Target sequence, a DUF47 family protein from Pyrobaculum: MDVVTTLRYRFVRYCVNKAYAEMDLQGVPAEVVNVFDDVVNQIRDLERYFTSLESAVRVVRVDLPEKLKILRERDQALAKVFVKKMVEHCLELDEVANSKISEYLKELLSSF

Starting binder, an antibody Fv: VH: EVTLKESGPALVKPTQTLTLTCTFSGFSPSTRVQADGWIRQPPGKALEWLANIDYDGEKYYNPSLKNRLTISKDTSKNQVVLTMTNMDPVDTATYYCARLDPQGRPVWGQGTMVTVSS VL: DIQMTQSPSSLSASVGDRVTITCLASEDIFAQVAWYQQKPGKAPKLLIYAAYSLASGVPSRFSGSGSGTDYTLTISSLQPEDFATYYCQQSDPSSWTFGGGTKVEIK

Predicted structure:
Amino acid sequence: MDVVTTLRYRFVRYCVNKAYAEMDLQGVPAEVVNVFDDVVNQIRDLERYFTSLESAVRVVRVDLPEKLKILRERDQALAKVFVKKMVEHCLELDEVANSKISEYLKELLSSF
Amino acid sequence: EVTLKESGPALVKPTQTLTLTCTFSGFSPSTRVQADGWIRQPPGKALEWLANIDYDGEKYYNPSLKNRLTISKDTSKNQVVLTMTNMDPVDTATYYCARLDPQGRPVWGQGTMVTVSS
Amino acid sequence: DIQMTQSPSSLSASVGDRVTITCLASEDIFAQVAWYQQKPGKAPKLLIYAAYSLASGVPSRFSGSGSGTDYTLTISSLQPEDFATYYCQQSDPSSWTFGGGTKVEIK
């Protein structure tokens, strides 16, 4: 399975959902949780754009960082936890880890 | 906090079509939950998944019942509807609607008992 | 089409015992598993979601583990109120398939 196909079927289920479910939101104000819930759903919608290597690179380098900045502006520490978990889970997928996408995911994590 | 409530007939005759509606009420902070769907439990038996509709509107059905089920969602009415054709006494069960929230946590309605008999 | 094979179907145990219940998925489900407790005449109660996360108000003696196709619910020290039927569920937008249940009875 190539990296584009892997992201098409596993980005949401393995990278995003696993990362978000592992976050401890206990004690976080409801208005912060509401923003995170909404933005994480918008990130899930990016799955539809994993149709070619060019579009996958654009998602990781442009669309995904744009959504994640909204989280960072709301709560920087919580956003960093989410990004770290999401990138770590994505890099557990061999097809992602052995591709150029892995470099862009590592860049994304380091910027947070 | 969102509340789910099932509504529909308590009694259905064999061969009729069952229509169940799940109505969502209360505060919901997110417009994009992962999925909404239906589960049933015949008296004294295991839980059985029926159907889901996901955040993109894709529909998924229990393969053993696929020919009998239709799920739909009306976001403007905050409703998810299940229809099940050709009801039989073995379909007597408590029917639940449920939601898979943004963190993947299941949230259930209280359930509604549907009896299928003459 | 995902199948969830739960074992054992029943077990007998004493208060204080460590109890494990397993759920085998027919393919990788990426930790998208929920566990429920159900007592007679009651709706199911969520214990664990996302394979590992404890639901609000659930005692810490309940825990979930596993990966890939194999998932386990553990009760570290069984209490009198834990005698019930337990279900695993694939909790994915595409499938909510349940295991067949495990009845935990007093020895």
């Amino acid at each position: 399975m190539d990296v584009v196909t892997t992201l098409r079927y596993r980005f949401v289920r393995y990278c995003v959902n696993k990362a978000y479910a592992e976050m401890d939101l206990q004690g976080v104000p409801a208005e912060v949780v509401n923003v995170f819930d909404d933005v994480v759903n918008q990130i899930r919608d990016l799955e539809r754009y994993f149709t070619s290597l060019e579009s996958a690179v654009r998602v990781v380098r442009v669309d995904l960082p744009e959504k994640l900045k909204i989280l960072r502006e709301r709560d920087q520490a919580l956003a960093k936890v989410f990004v770290k978990k999401m990138v770590e889970h994505c890099l557990e997928l061999d097809e992602v880890a052995n591709s150029k996408i892995s470099e862009y995911l590592k860049e994304l994590l380091s910027s947070f | 906090e969102v509340t789910l409530k099932e509504s529909g007939p308590a009694l259905v005759k064999p061969t009729q079509t069952l229509t169940l509606t799940c109505t969502f009420s209360g505060f919901s902070p997110s417009t994009r939950v992962q999925a909404d769907g239906w589960i049933r439990q015949p008296p004294g038996k295991a839980l059985e998944w029926l159907a889901n509709i996901d955040y993109d509107g894709e529909k998924y059905y229990n393969p053993s019942l696929k020919n009998r089920l239709t799920i739909s969602k009306d976001t403007s009415k905050n409703q998810v509807v299940l229809t099940m054709t050709n009801m039989d006494p073995v379909d007597t069960a408590t029917y639940y609607c449920a939601r898979l929230d943004p963190q993947g946590r299941p949230v259930w309605g209280q359930g509604t008992m549907v009896t299928v008999s003459s | 089409d995902i199948q969830m094979t739960q074992s054992p179907s029943s077990l007998s145990a004493s208060v204080g015992d460590r109890v494990t219940i397993t759920c085998l998925a027919s393919e990788d489900i990426f930790a998208q598993v929920a566990w429920y407790q159900q007592k007679p005449g009651k709706a199911p109660k969520l214990l664990i979601y996302a394979a590992y996360s404890l639901a609000s108000g659930v005692p810490s003696r309940f825990s979930g583990s596993g990966s890939g196709t194999d998932y386990t619910l553990t009760i570290s020290s069984l209490q009198p109120e834990d005698f019930a039927t337990y279900y695993c569920q694939q909790s994915d937008p595409s499938s909510w398939t349940f295991g067949g249940g495990t009845k935990v009875e007093i020895k």

The site was largely helical and mixed in charge. The heavy chain (HC) faced the target's Asp37, Asn41, Arg44 and Asp45 and reached across to Tyr20 and Leu25, while the light chain (LC) met Arg10, Arg13, Tyr14 and Ala21. Below, binder residues are marked HC or LC, and unmarked residues belong to the target. Numbering is sequential along each chain. All structures and binding effects were computed, and none was measured. Each mutant was built on, and compared with, the best design so far, called the template.

## HC Ser30 and Val33

The mutant with tyrosine in place of HC Ser30 and aspartate in place of HC Val33 was predicted to bind less tightly than the template. These CDR-H1 residues had only grazed Asp37 and Asn41, respectively. Added bulk or negative charge near an acidic surface may have been unwelcome, but the mutant could not be placed reliably and the two effects were not separated.

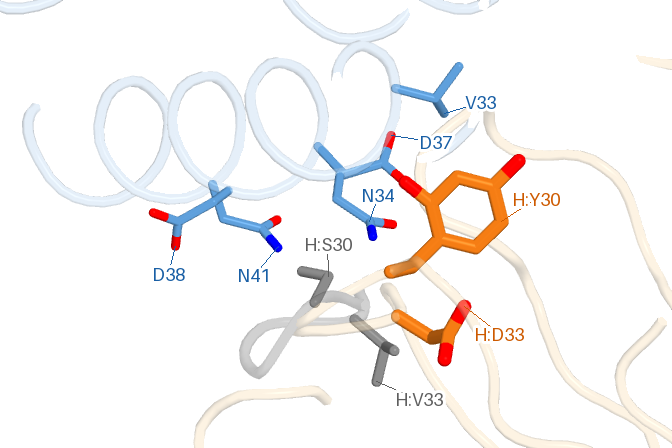
Tyrosine and aspartate (new, orange) in place of HC Ser30 and HC Val33 (old, gray), with target residues including Asp37, Asp38 and Asn41 in blue. Dashes in these pictures mark polar contacts in a single prediction; a bond that most other predictions lack is treated as absent in the text.

## HC Gln103

For this binder, tyrosine in place of HC Gln103 was expected to hinder binding. The CDR-H3 glutamine had hydrogen-bonded to the Tyr20 backbone while resting against Tyr20 and Leu25. The mutant's geometry was uncertain, but a rigid ring probably could not reproduce the fit of a flexible amide.

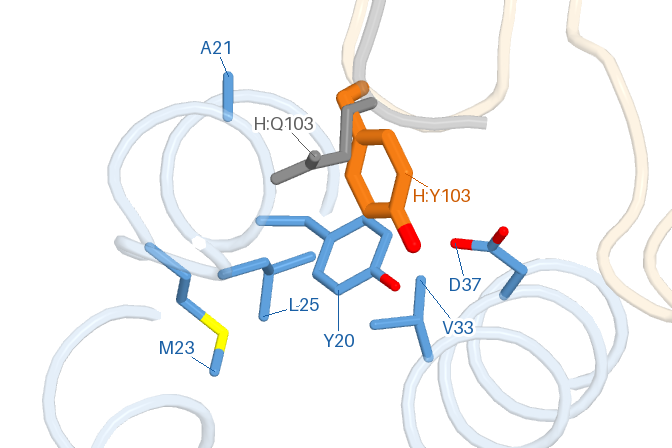
Tyrosine in place of HC Gln103, overlaid on the template's pose near target Tyr20, Met23 and Leu25.

## LC Asp92

With tyrosine in place of LC Asp92, the computed affinity came out behind the template's. The substitution removed the CDR-L3 charge that had paired with Arg13. That lost salt bridge was a plausible cause, although no dependable structure showed where the tyrosine went.

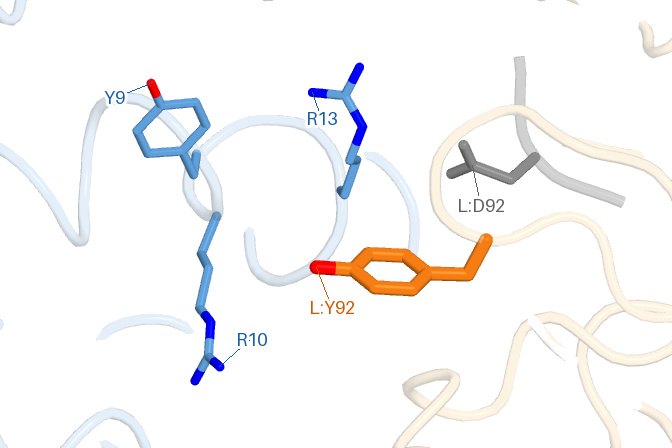
Tyrosine in place of LC Asp92, with target Tyr9, Arg10 and Arg13.

## HC Tyr55

The complex with arginine in place of HC Tyr55 was predicted to be far tighter than the template's. The CDR-H2 tyrosine had scarcely reached Arg44 and Asp45. Arginine formed a salt bridge with Asp45, lay against Asn41 and hydrogen-bonded to its backbone. A long, cationic side chain apparently suited this acidic part of the helix, and the mutant became the template.

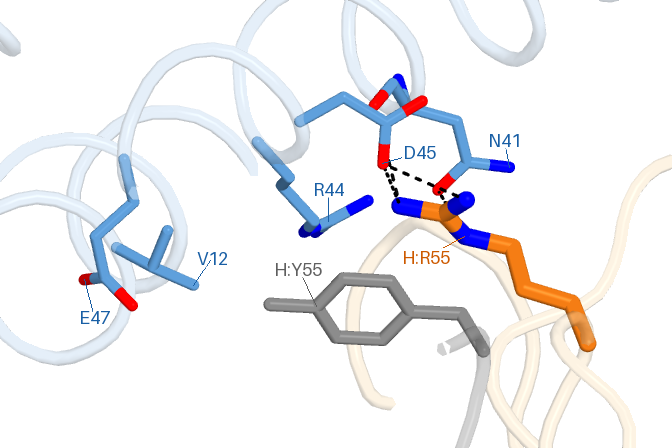
Arginine in place of HC Tyr55, with target Asn41, Arg44 and Asp45.

## HC Arg32

Threonine in place of HC Arg32 was modelled as roughly neutral for binding. This CDR-H1 position gave up a salt bridge with Asp38, stayed against Asp37 and gained a backbone hydrogen bond to Asn41. Elsewhere, LC Asp28 paired with Arg10 and LC Gln32 met Arg13, while LC Ser53 lost its hydrogen bond to Ala21. Gains and losses seemed to cancel, and the template was kept.

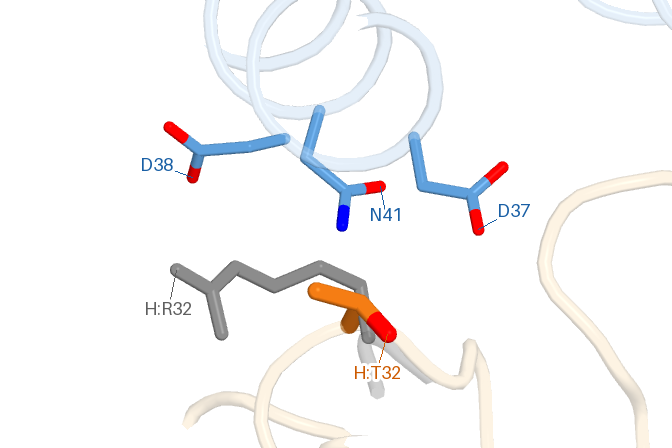
Threonine in place of HC Arg32, with target Asp37, Asp38 and Asn41.

## HC Gln34

With glutamate in place of HC Gln34, the predicted affinity fell behind that of the template. Glutamine had packed against Arg44, whereas glutamate, despite its complementary charge, only brushed Arg44 and Asn41. Among several shifts elsewhere, HC Arg55 lost its hydrogen bond to the Asn41 backbone. The acidic residues around Arg44 may have made a neutral amide the better partner.

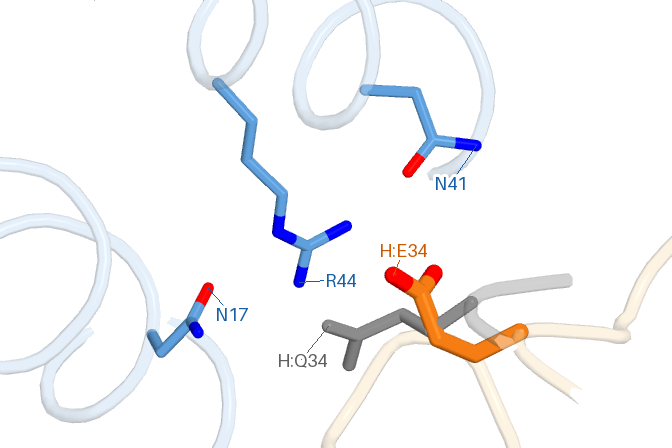
Glutamate in place of HC Gln34, with target Asn17, Asn41 and Arg44.

## LC Tyr52

The mutant with aspartate in place of LC Tyr52 was computed to bind more tightly than the template, and replaced it. The CDR-L2 tyrosine had made marginal contact with Lys18, and aspartate held no consistent contact in this model. Direct contacts therefore did not explain the gain, though attraction to the lysine may have contributed.

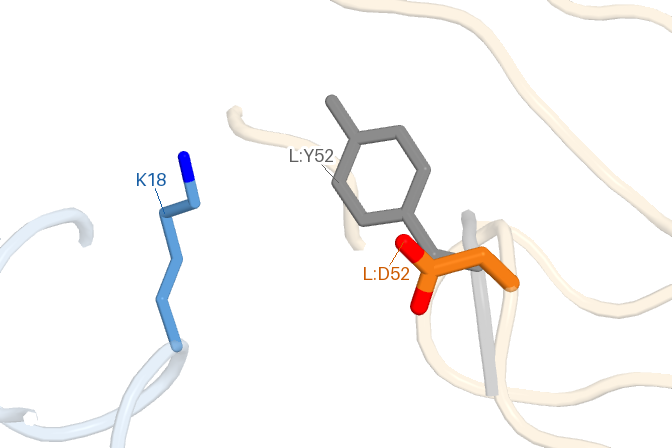
Aspartate in place of LC Tyr52, with target Lys18.

## LC Ser53

For this binder, tryptophan in place of LC Ser53 was predicted to hinder binding severely. Serine had just touched Ala21, and the mutant had no well-defined position on the target. The indole was perhaps too large for the space between CDR-L2 and the helix.

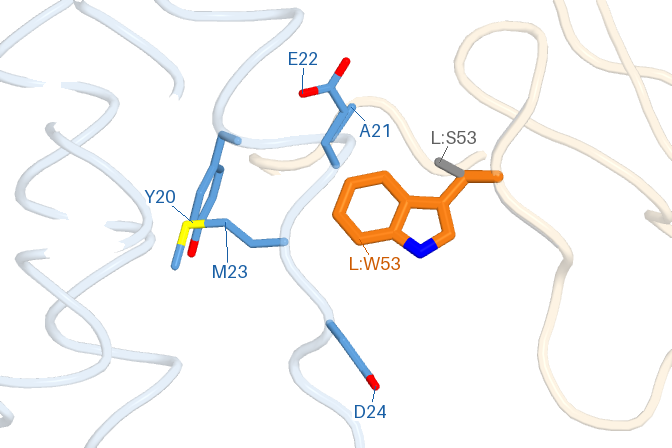
Tryptophan in place of LC Ser53, overlaid on the template's pose near target Ala21 and Glu22.

## HC Arg55 and Gln103

With histidine in place of HC Arg55 and valine in place of HC Gln103, the modelled affinity came out far behind the template's. No reliable structure emerged. Histidine, shorter and mostly uncharged, was unlikely to keep the salt bridge with Asp45, and a valine side chain could not hydrogen-bond to the Tyr20 and Met23 backbones as glutamine had. Either loss, or both, could have been responsible.

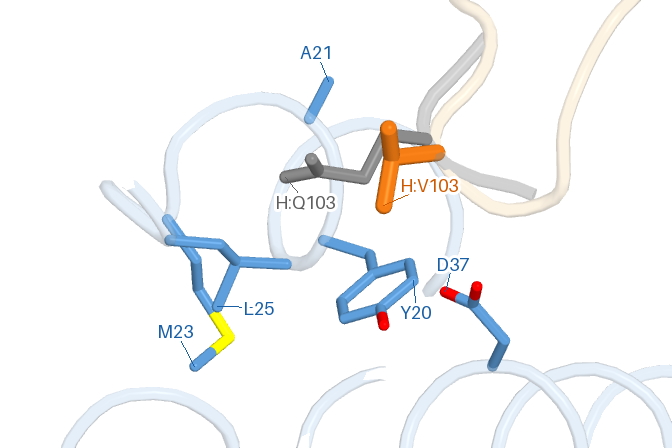
Valine in place of HC Gln103, overlaid on the template's pose near target Tyr20, Met23 and Leu25.

## HC Arg32 and Asp56

The complex with tyrosine in place of HC Arg32 and lysine in place of HC Asp56 was predicted to be tighter than the template's. In this template, arginine had hydrogen-bonded to Asn34 and paired with Asp37. Tyrosine instead lay across Asp37 and Asp38, with a backbone hydrogen bond to Asn41. In CDR-H2, lysine turned a close approach of like charges into a salt bridge with Asp45. Neither substitution was tested alone, and both were carried forward.

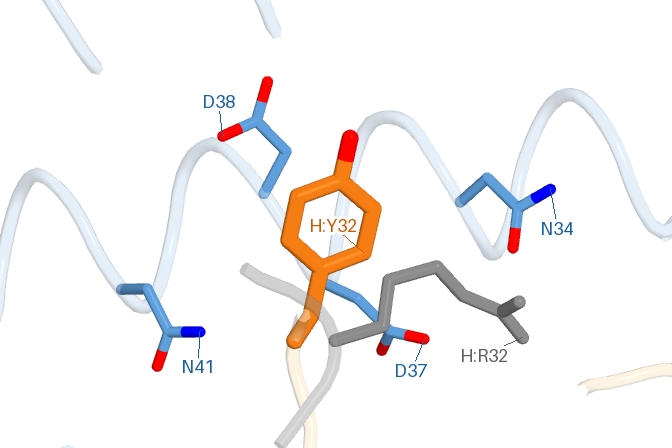
Tyrosine in place of HC Arg32, with target Asn34, Asp37, Asp38 and Asn41.

## HC Tyr32 and LC Ala50

Lysine in place of HC Tyr32, together with aspartate in place of LC Ala50, was expected to hinder binding greatly. The tyrosine had covered Asp37 and Asp38, and the alanine had made a backbone hydrogen bond to Lys18. Both new charges looked complementary to the target, yet the mutant could not be positioned with confidence, and the cause remained unresolved.

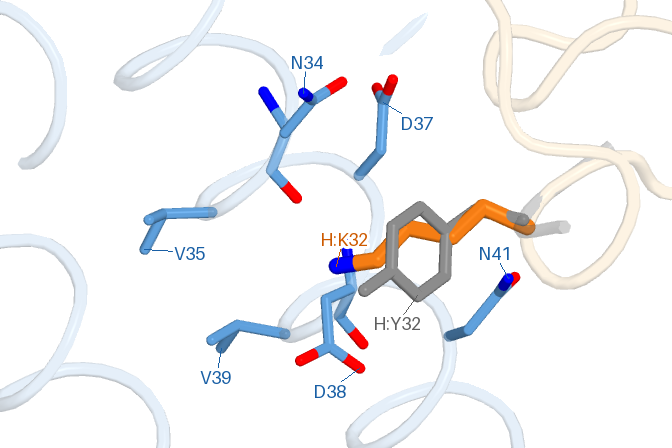
Lysine in place of HC Tyr32, overlaid on the template's pose near target Asp37, Asp38 and Asn41.

## LC Ser53 revisited

With isoleucine in place of LC Ser53, the computed affinity came out ahead, and this mutant became the template. Isoleucine packed against Ala21 and Glu22, which serine had only skimmed, although LC Tyr49 lost its contact with Ala21. Taken with the tryptophan result, this suggested room for a medium-sized nonpolar group but not a large ring system.

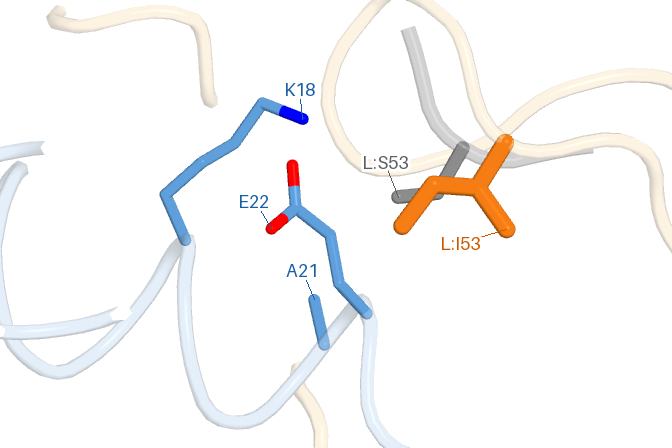
Isoleucine in place of LC Ser53, with target Lys18, Ala21 and Glu22.

## HC Pro102

The mutant with arginine in place of HC Pro102 was predicted to bind far less tightly than the template. Proline had rested on Asp37 and made a backbone hydrogen bond to Arg44. Arginine gained a salt bridge with Asp37 and contacts with the target's Tyr20 and Val33, but the bond to Arg44 disappeared. So did the hydrogen bond from HC Tyr32 to Asn41 and the packing of HC Gln34 against Arg44. Proline probably held CDR-H3 in a shape that supported these neighbouring contacts.

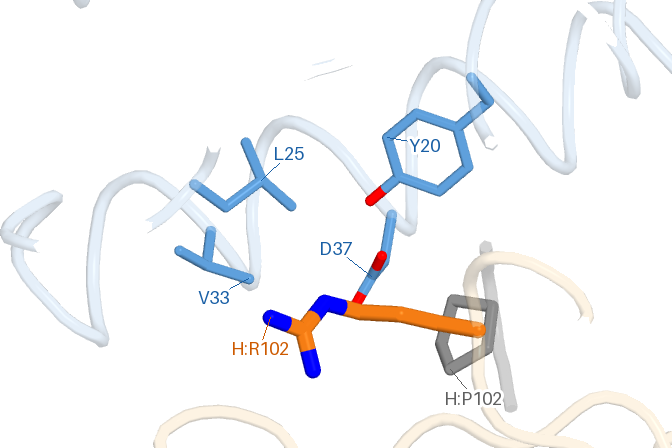
Arginine in place of HC Pro102, with target Tyr20, Val33 and Asp37.

## HC Tyr32 and LC Phe30

Arginine in place of HC Tyr32, combined with tyrosine in place of LC Phe30, was computed to be about neutral for binding. Arginine kept the contacts of the ring it replaced and added a salt bridge with Asp38. The CDR-L1 tyrosine stayed against Arg10 and Arg13 and also reached Tyr14. The extra contacts brought no evident benefit, and the template stood.

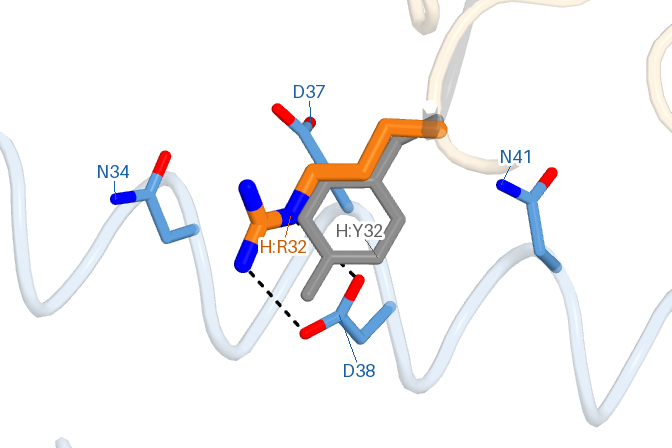
Arginine in place of HC Tyr32, with target Asn34, Asp37, Asp38 and Asn41.

## LC Ala50

With methionine in place of LC Ala50, the predicted affinity came out about even with the template's. Methionine lay along Asn17, Lys18 and Ala21 and made a backbone hydrogen bond to Lys18, where alanine in this template had made only light contact. The cost of ordering a flexible side chain may have offset the packing, and the substitution was not kept.

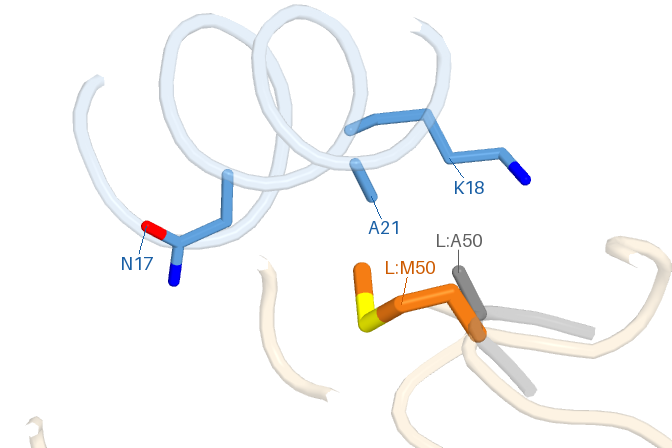
Methionine in place of LC Ala50, with target Asn17, Lys18 and Ala21.

## The resulting interface

The best design overall had the sequence: VH: EVTLKESGPALVKPTQTLTLTCTFSGFSPSTYVQADGWIRQPPGKALEWLANIDRKGEKYYNPSLKNRLTISKDTSKNQVVLTMTNMDPVDTATYYCARLDPQGRPVWGQGTMVTVSS VL: DIQMTQSPSSLSASVGDRVTITCLASEDIFAQVAWYQQKPGKAPKLLIYAADILASGVPSRFSGSGSGTDYTLTISSLQPEDFATYYCQQSDPSSWTFGGGTKVEIK

It carried HC Tyr32, HC Arg55, HC Lys56, LC Asp52 and LC Ile53, and was predicted to bind far better than the starting Fv, with a confidently modelled interface.

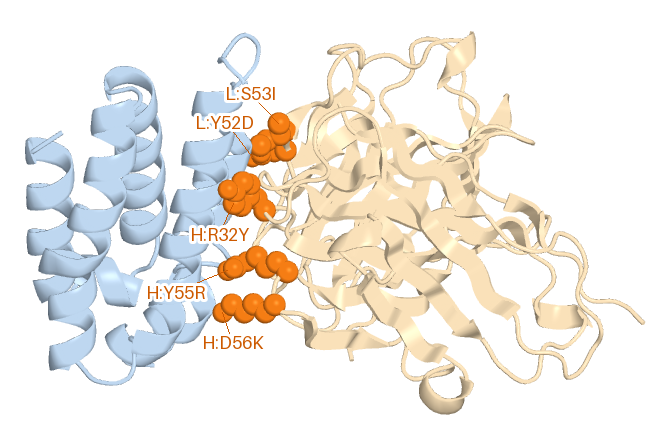
The whole final complex, with the target pale blue, the binder pale orange and side chains that differ from the start as orange spheres.

The predictions favored long, positive side chains facing Asp45, most clearly HC Arg55, with HC Lys56 supported only as part of a pair. They also favored keeping HC Pro102 beside Asp37 and Arg44, the neutral amide of HC Gln34 against Arg44, and HC Gln103 at the Tyr20 and Met23 backbones. HC position 32 was more permissive, accommodating tyrosine, arginine or threonine in the backgrounds tried.

On the light chain, the models preferred a medium-sized aliphatic residue at position 53, against Ala21 and Glu22, and aspartate at position 52, which paired with Lys18 in the final complex. An aromatic ring at LC position 30 covered Arg10 and Arg13. LC Asp92 was preferred to tyrosine, although its salt bridge was absent from the final model.

The predictions argued against large rings at HC position 103 and LC position 53, an acid at HC position 34, and trading the CDR-H3 proline for a salt bridge. Neither a nearby opposite charge nor additional contact was enough by itself to improve predicted binding.